# Designing a minibinder against a Tox-URI2 domain-containing protein

The surface covered by the binder was built from strands, a stretch of helix and neighbouring loops of a Tox-URI2 domain-containing protein from Saprospirales. It offered a mixture of aromatic, aliphatic and charged side chains.

Target sequence: MHRNSNQNQEPHHLYEVWDNQEEEVFKYGISSEPIEEDGLSKRIKEQLRDMNLAVGWLRYIARILLTSIMGRLKAKELEDEHMDAFELEKGRLPRGNLKRNRKK

Starting minibinder, 94 residues: DAFHAQARLFRAFLAAFRELDERGKRRVVEDLRRVARETGDPLLQRFADALARLLSDPSATAFNSVFSGLTPEEAEALFRRVFRPVAERVARSQ

Structure prediction before any mutation:
């Protein structure tokens, strides 16, 4: 409940997962887990590991776009803004973002 | 954006490296480490170490740290040093 609750007030970061094969952002995401010395949080790294093992090569890489976002609701708003910008450019959501957080 | 540009630049290397079996991949790492020692090139050493970690963990973000802060010229120079050895091993493995 705690980290995925809309009432979570911990610092969040917004990240992107980049697709080396399609040469575009695969998805945007948020996390409140601590950023480690390599510049990524544990959840991002686990996600990359699972995705890259499934395809058998280093197809997906990630970086953090924004840090110190106070609260999950604000982080979700910023995530939606990035998805909106992607949609304006590409005419669709990123392939790894099934839907926005907010109602349309 | 330097992150996306470096990813594109090294895509050919990563694709070629993927074609090698585990022994061939280890040989590339060994070759690059040897060259790094012979030339005293710390960037090449970091790249070879990051590549070695990839063999056990495809989520390894050591590549992000190797490429962070490189100019386009440095990234291209690094690419030229590492691509030919891997391409040659792929060709020999055919």
């Amino acid at each position: 409940m705690h980290r995925n609750s809309n009432q979570n007030q911990e610092p969040h970061h917004l990240y992107e997962v980049w697709d080396n094969q399609e040469e575009e952002v695969f998805k945007y995401g948020i996390s409140s887990e601590p950023i480690e010395e390599d510049g990524l949080s544990k959840r991002i790294k686990e996600q990359l590991r699972d995705m890259n093992l499934a395809v058998g090569w280093l197809r997906y890489i990630a970086r953090i776009l924004l840090t110190s976002i106070m609260g999950r609701l604000k982080a979700k708003e910023l995530e939606d803004e990035h998805m909106d910008a992607f949609e304006l450019e590409k005419g669709r959501l990123p392939r790894g973002n099934l839907k926005r957080n907010r109602k349309k | 954006d330097a992150f996306h540009a470096q990813a594109r630049l090294f895509r050919a290397f990563l694709a070629a490296f993927r074609e090698l079996d585990e022994r061939g991949k280890r040989r590339v790492v060994e070759d690059l480490r040897r060259v790094a020692r012979e030339t005293g090139d710390p960037l090449l050493q970091r790249f070879a170490d990051a590549l070695a970690r990839l063999l056990s963990d495809p989520s390894a973000t050591a590549f992000n740290s190797v490429f962070s802060g490189l100019t386009p010229e440095e990234a291209e120079a690094l690419f030229r040093r590492v691509f030919r050895p891997v391409a040659e091993r792929v060709a020999r493995s055919q």

On the target, the strands contributed E16, W18, E23, I61, A62 and R63, among others. Helical residues included K45, L48, R49 and L53, and loop residues included N20, D38, L40, W57 and L58. All structures and binding changes here were computed by a model, not observed in an experiment.

Each mutant was made from the best design so far, called the parent sequence, and compared with it. Residues belong to the binder unless assigned to the target.

1. D1N + F3G + N64S yielded a binder predicted to grip the target less firmly than the parent sequence. The mutations removed a charge at the N-terminus, stripped an aromatic ring from helix 1 and shortened a polar side chain in helix 4. Glycine tends to loosen helices, which may have mattered, but neither design had a dependable position on the target, so contacts could not explain the loss.

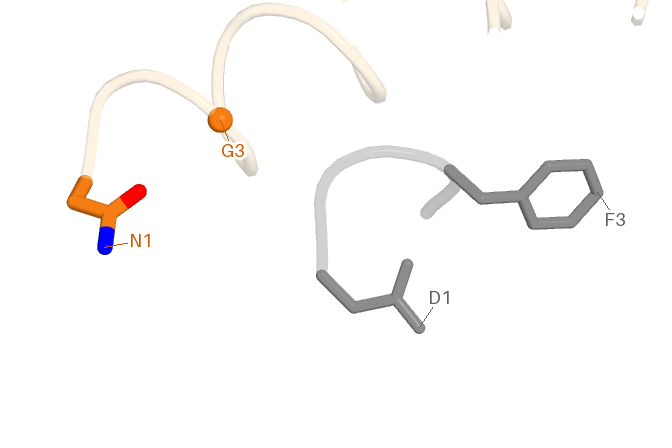
F3G and D1N, with the parent overlaid on the mutant's pose and no target residue near enough to draw; close-ups show old side chains in gray, new ones in orange and target residues in blue. Here and below, any dashes link polar atoms that lie close in one sampled model; the description keeps to bonds found in a majority of the models.

2. D1E + F3R + F63L was predicted to reduce affinity for the target. Position 1 stayed acidic, while phenylalanines in helices 1 and 4 gave way to a charged arginine and a smaller leucine. The loss of nonpolar surface was a possible cause, although the model could not place either binder with any certainty.

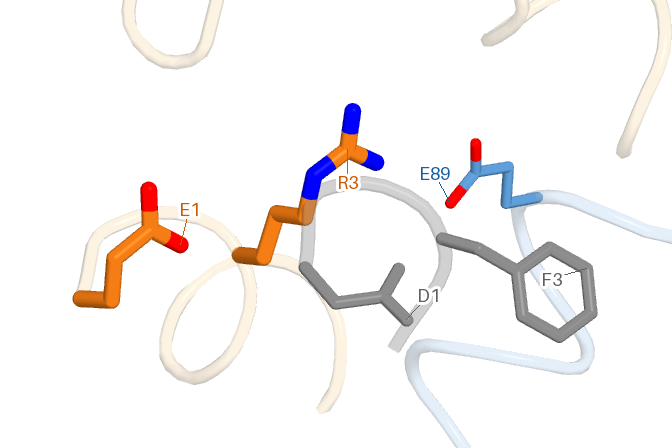
F3R and D1E near target E89, with the parent overlaid on the mutant's pose.

3. Computed affinity following F3A + R11K turned out lower. Both mutations lay in helix 1, where one cut a ring back to a methyl group and the other kept a positive charge. Alanine favors helices, so a loosened backbone was a poor general explanation for the mutants altered at position 3. The binding geometry remained unresolved.

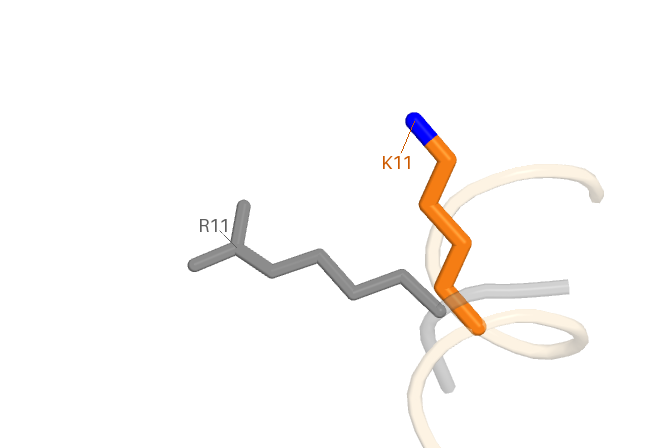
R11K, with the parent overlaid on the mutant's pose and no target residue within drawing range.

4. When D1H + R8F + N64D was modeled, the complex with the target was destabilized. The N-terminus lost an acid, helix 4 gained one, and helix 1 exchanged a positive charge for an aromatic ring. With no trustworthy contacts before or after, the loss could not be traced to any one of them.

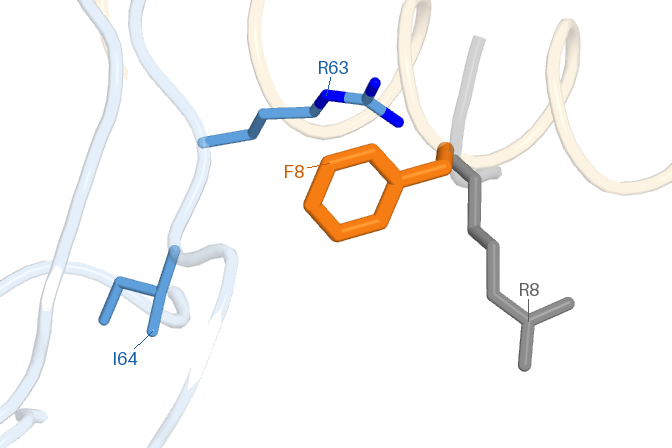
R8F near target R63 and I64, with the parent overlaid on the mutant's pose.

5. According to the prediction, F3W + T61E made the binder about as good as before at holding the target. Tryptophan enlarged the aromatic surface on helix 1, and glutamate added a negative charge early in helix 4. The binder still lacked a well-defined pose. The two mutations could have been neutral or could have offset each other, and the parent sequence was retained.

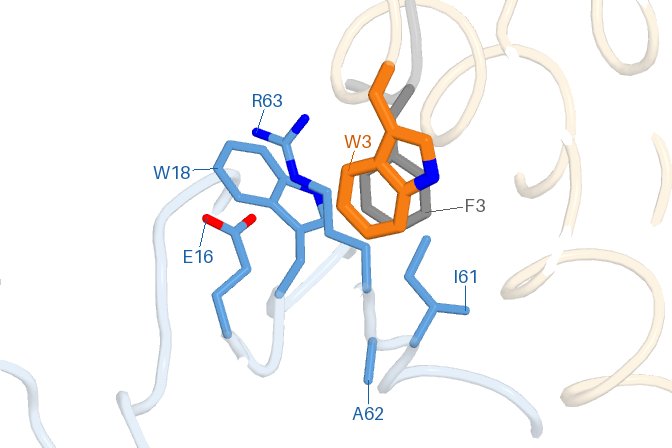
F3W with target E16, W18, I61, A62 and R63.

6. Given H4F + R11S, the model expected diminished binding. In helix 1, phenylalanine replaced a ring able to form hydrogen bonds with one that could not, and serine replaced a long, charged side chain. The placement of both designs was too uncertain to show which difference counted.

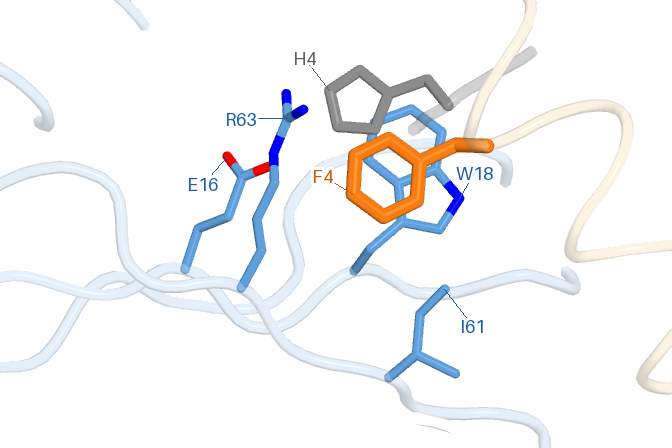
H4F with target E16, W18, I61 and R63.

7. H4M + R18L + P58Y gave a binder expected to grip the target less firmly. Two polar residues in helix 1 became hydrophobic, and the loop before helix 4 traded a rigid proline for tyrosine. The added nonpolar surface did not settle the binder into a definite site, and the starting design remained the parent sequence.

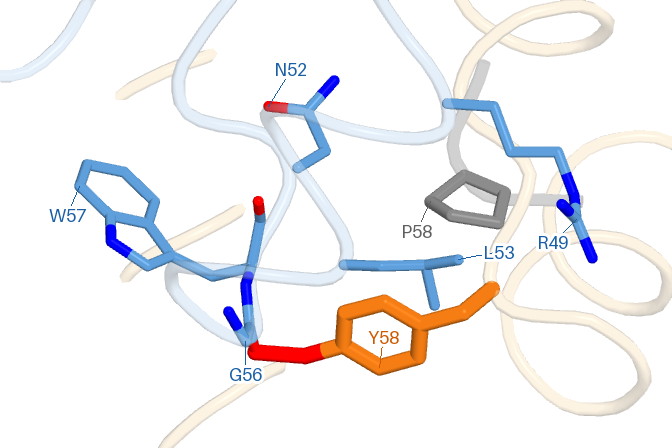
P58Y with target R49, N52, L53, G56 and W57.

8. F3W + R11G was predicted to enhance affinity for the target. For the first time, the binder took up a well-defined position. W3 lay against target W18, I61, A62 and R63, a strand surface suited to a broad indole ring, which can pair with aromatic, aliphatic and arginine side chains alike. G11 only grazed target N20. Since F3W had brought no gain alongside T61E, either removing the bulky R11 helped helix 1 approach, or the glutamate had masked a benefit of the tryptophan, or both. Neither mutation was tested alone, and the pair was carried forward.

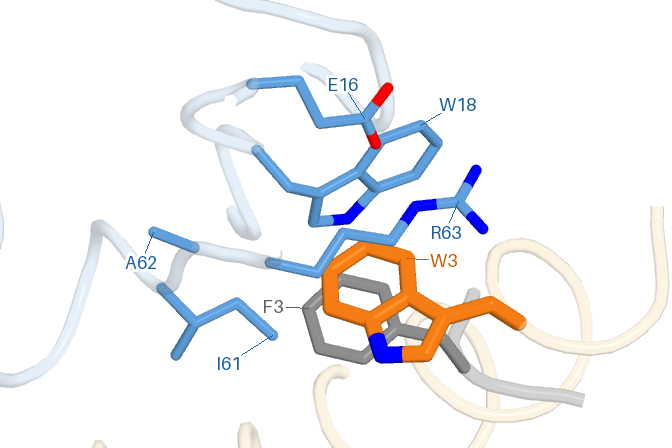
F3W among target E16, W18, I61, A62 and R63.

9. Predicted affinity following R33K + N64K came out lower than that of the new parent sequence. R33, in helix 2, had made no lasting contact with the target, whereas N64, in helix 4, had rested against target L48 and I61. The mutant lost its defined pose. Position 64 was the likelier cause, because a charged lysine would be poorly solvated beside those hydrophobic side chains.

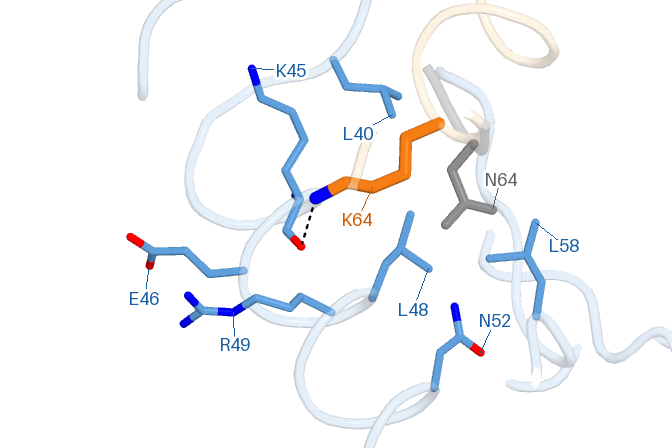
N64K with target L40, K45, L48, R49, N52 and L58.

10. When A7V + R8P was modeled, the complex was strongly destabilized. A7 and R8 had both leaned on target W18, and R8 had also formed a salt bridge with target E23. No reliable arrangement survived. Proline removed the charge needed for that bridge and probably distorted helix 1, while the branched valine may have crowded a spot where a methyl group had fitted.

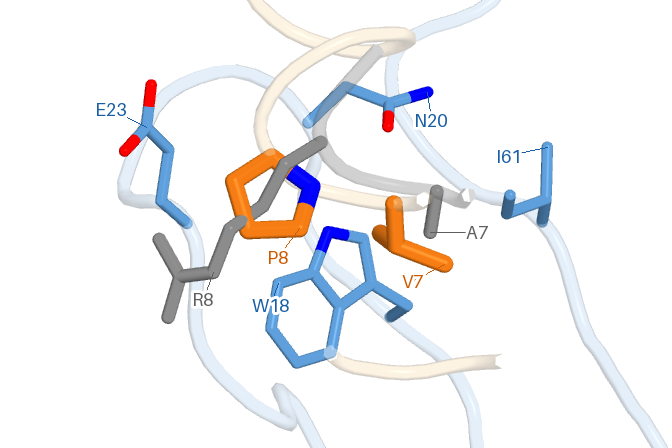
A7V and R8P with target W18, N20, E23 and I61.

11. According to the prediction, D1W + W3Y + H4F made the binder far worse at holding the target. In the parent sequence, D1 had formed a salt bridge with target R63, and W3 had covered the adjoining strand surface. H4 had hydrogen-bonded to target E16 and R63 while touching target E16 and W18. The mutant could no longer be placed reliably. Its aromatic rings could supply neither the charge of D1 nor the hydrogen bonds of H4, which suggested that this charged edge of the site needed polar partners.

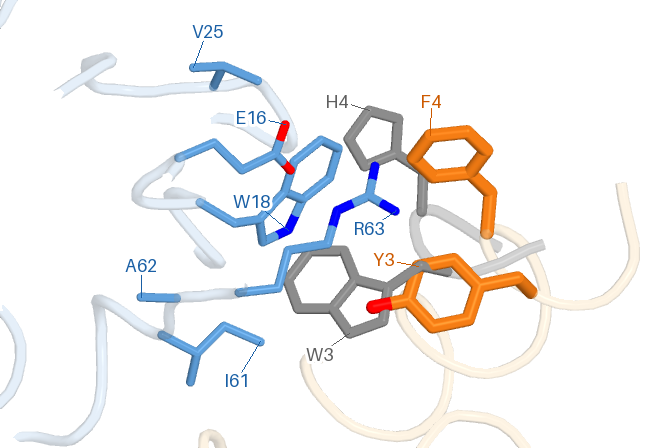
H4F and W3Y with target E16, W18, V25, I61, A62 and R63, the mutant overlaid on the parent's pose.

12. Given D1T + R8G + S59D, the model expected greatly diminished binding. The binder gave up its side of the salt bridges from D1 to target R63 and from R8 to target E23, along with the packing of R8 against target W18. S59, in the loop before helix 4, had touched target R49 and L53. An aspartate there might have paired with the arginine but would have suited the leucine poorly. The mutant's pose was too uncertain to separate these effects.

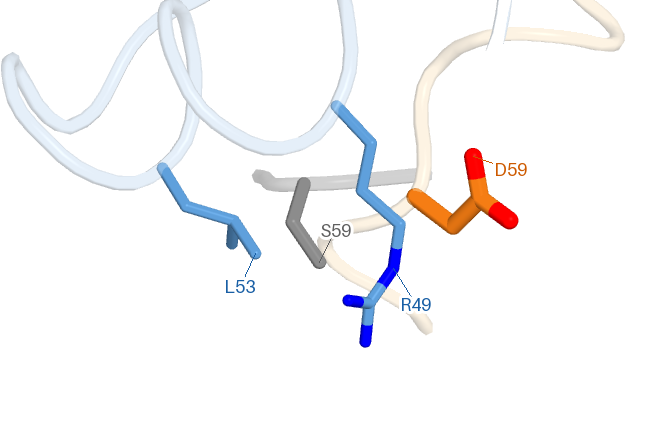
S59D with target R49 and L53.

13. A15H + L54Y yielded a binder predicted to grip the target much more firmly. A15, in helix 1, had made no persistent contact, and the longer histidine just reached target W57. In helix 3, Y54 lay against target L58, as the leucine had. Both rings thus met the same hydrophobic target loop and may have covered it more fully, although such modest contact changes did not account for so large a gain. Both mutations entered the parent sequence.

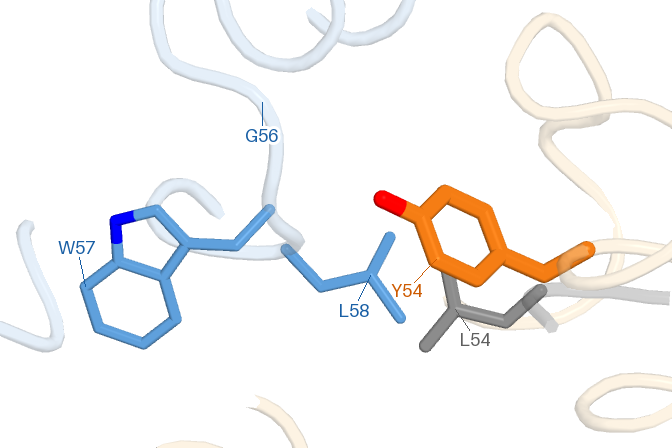
L54Y with target G56, W57 and L58.

14. R18H + T61R was predicted to reduce affinity sharply. R18, in helix 1, had lain against target W57, and T61, in helix 4, against target K45 and R49. The mutant had no dependable binding geometry. Histidine may have been too short to reproduce the contact between arginine and indole, and R61 would have brought a positive charge next to two others. That reading fitted the earlier T61E mutant, which carried the opposite charge and showed no clear loss.

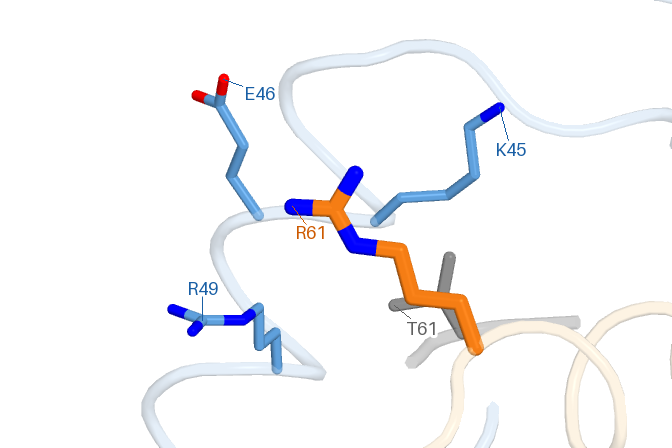
T61R with target K45, E46 and R49.

15. Modeled affinity following F10V + L14Y turned out far lower. From the middle of helix 1, F10 had reached target I61, and L14 had nestled against target W57 and L58. The mutant's position became uncertain. Valine plausibly left a gap at position 10, while tyrosine may have been too long and rigid for position 14. Hydrophobic packing depends on shape as well as on nonpolar character.

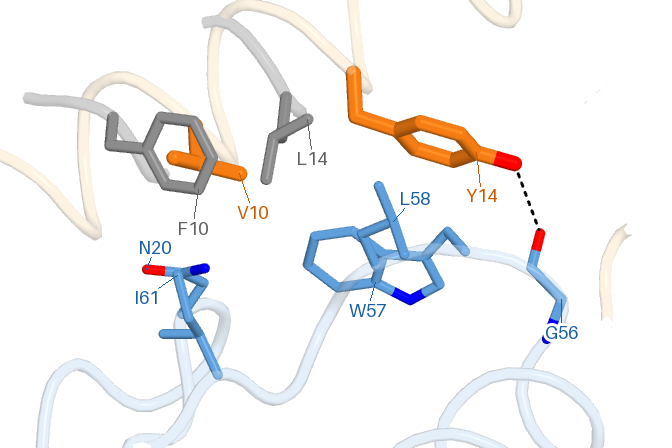
L14Y and F10V with target N20, G56, W57, L58 and I61.

16. When W3K + F10L + Y54M was modeled, the complex was severely destabilized. Aromatic rings were removed from separate parts of the interface: W3 on the target's strands, F10 on target I61 and Y54 on target L58. With flexible replacements, the binder found no clear resting place. Both mutants with a smaller residue at position 10 had now fared badly, consistent with a need for the ring, though each carried other mutations.

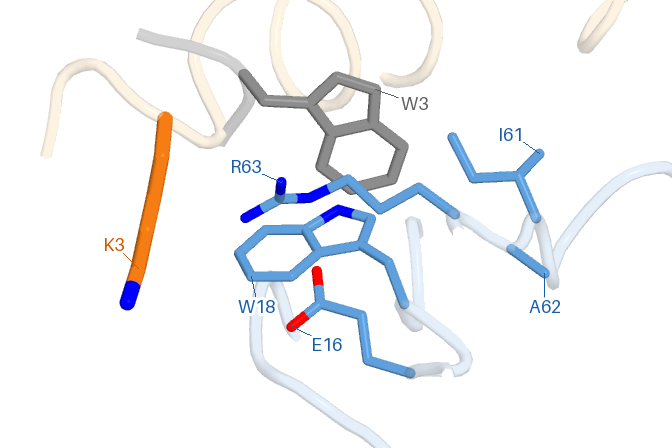
W3K with target E16, W18, I61, A62 and R63.

17. According to the prediction, W3Q + F67L left the binder much worse at holding the target. Glutamine offered a small polar amide where the indole had spanned target W18, I61, A62 and R63. In helix 4, leucine shortened a side chain that had reached target I61. The defined pose was lost again, perhaps because both mutations thinned the packing around the same isoleucine.

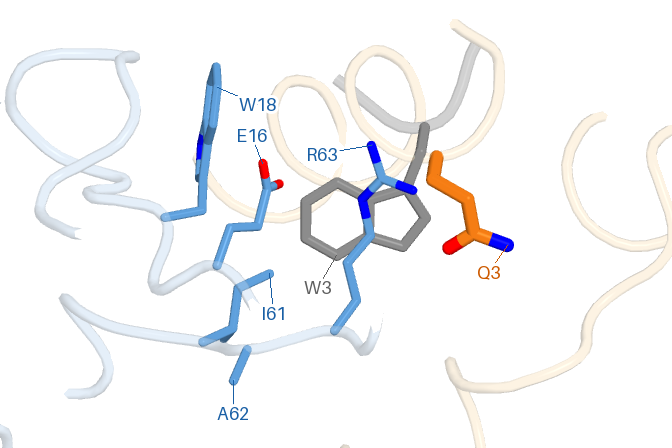
W3Q with target E16, W18, I61, A62 and R63.

18. Given R27E + F63V + N64P, the model expected improved binding. Position 27, in helix 2, made no stable contact with either charge, and V63 kept the contact that F63 had made with target L58. P64 retained the asparagine's contacts with target L48 and I61 and added target L58. A compact nonpolar ring plausibly suited this hydrophobic spot, in keeping with the poorer results of mutants carrying serine, aspartate or lysine there. The proline was not tested alone, however, and all three mutations were kept.

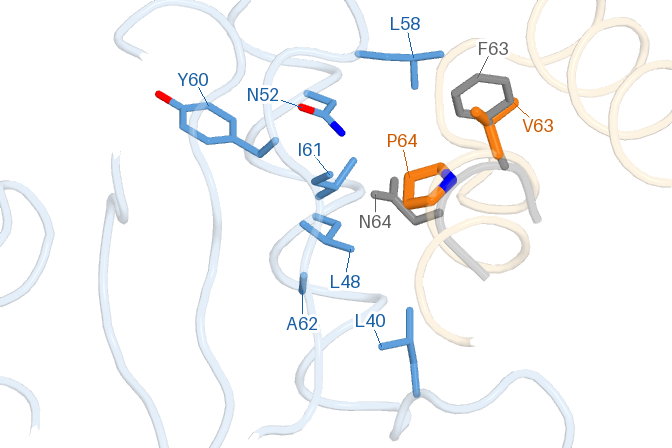
N64P and F63V with target L40, L48, N52, L58, Y60, I61 and A62.

The best design overall was mutant 18, which was predicted to bind far better than the starting design. It carried F3W + R11G + A15H + R27E + L54Y + F63V + N64P, and its modeled interface was well defined.

Final sequence: DAWHAQARLFGAFLHAFRELDERGKREVVEDLRRVARETGDPLLQRFADALARYLSDPSATAVPSVFSGLTPEEAEALFRRVFRPVAERVARSQ

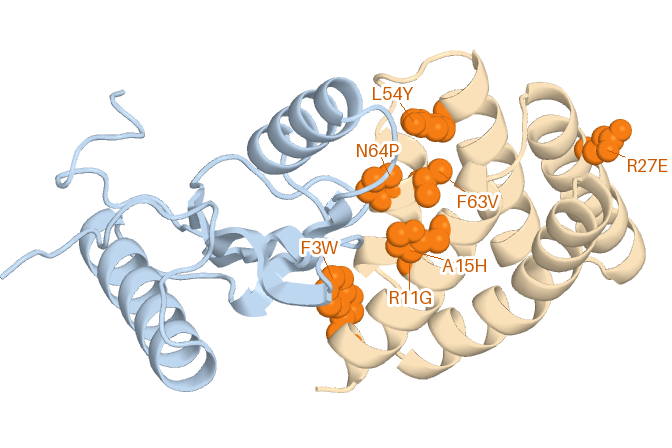
The whole final complex, with the target in pale blue, the binder in pale orange and side chains that differ from the start as orange spheres.

Against the target's strands, the predictions favored a close-fitting helix 1 with nonpolar contacts bordered by polar ones. That meant tryptophan at position 3 across target W18, I61, A62 and R63, a small alanine at 7 against target W18, and phenylalanine at 10 on target I61. Around these, an acid at 1 paired with target R63, histidine at 4 hydrogen-bonded to target E16 and R63, and arginine at 8 paired with target E23. Glycine at 11 accompanied the first gain, although its own role remained uncertain.

Around target W57 and L58, the favored design used leucine at 14, histidine at 15, arginine at 18, tyrosine at 54 and valine at 63. In the final complex, H15 also hydrogen-bonded to the backbone of target N20. Beside target L48, L58 and I61, a compact nonpolar residue at 64 appeared to fit best. Small polar side chains completed the rim, with S59 and T61 against the target's helix, S65 hydrogen-bonded to target D38 and S68 against target L40.

The predictions disfavored mutants that shrank the aromatic residues at 3 and 10, removed the polar partners at 1, 4 and 8, enlarged 7 or 14, or put proline at 8 within helix 1. They also disfavored those with a positive charge at 61 or 64. Because every mutant combined several mutations, these preferences for single positions remained inferences.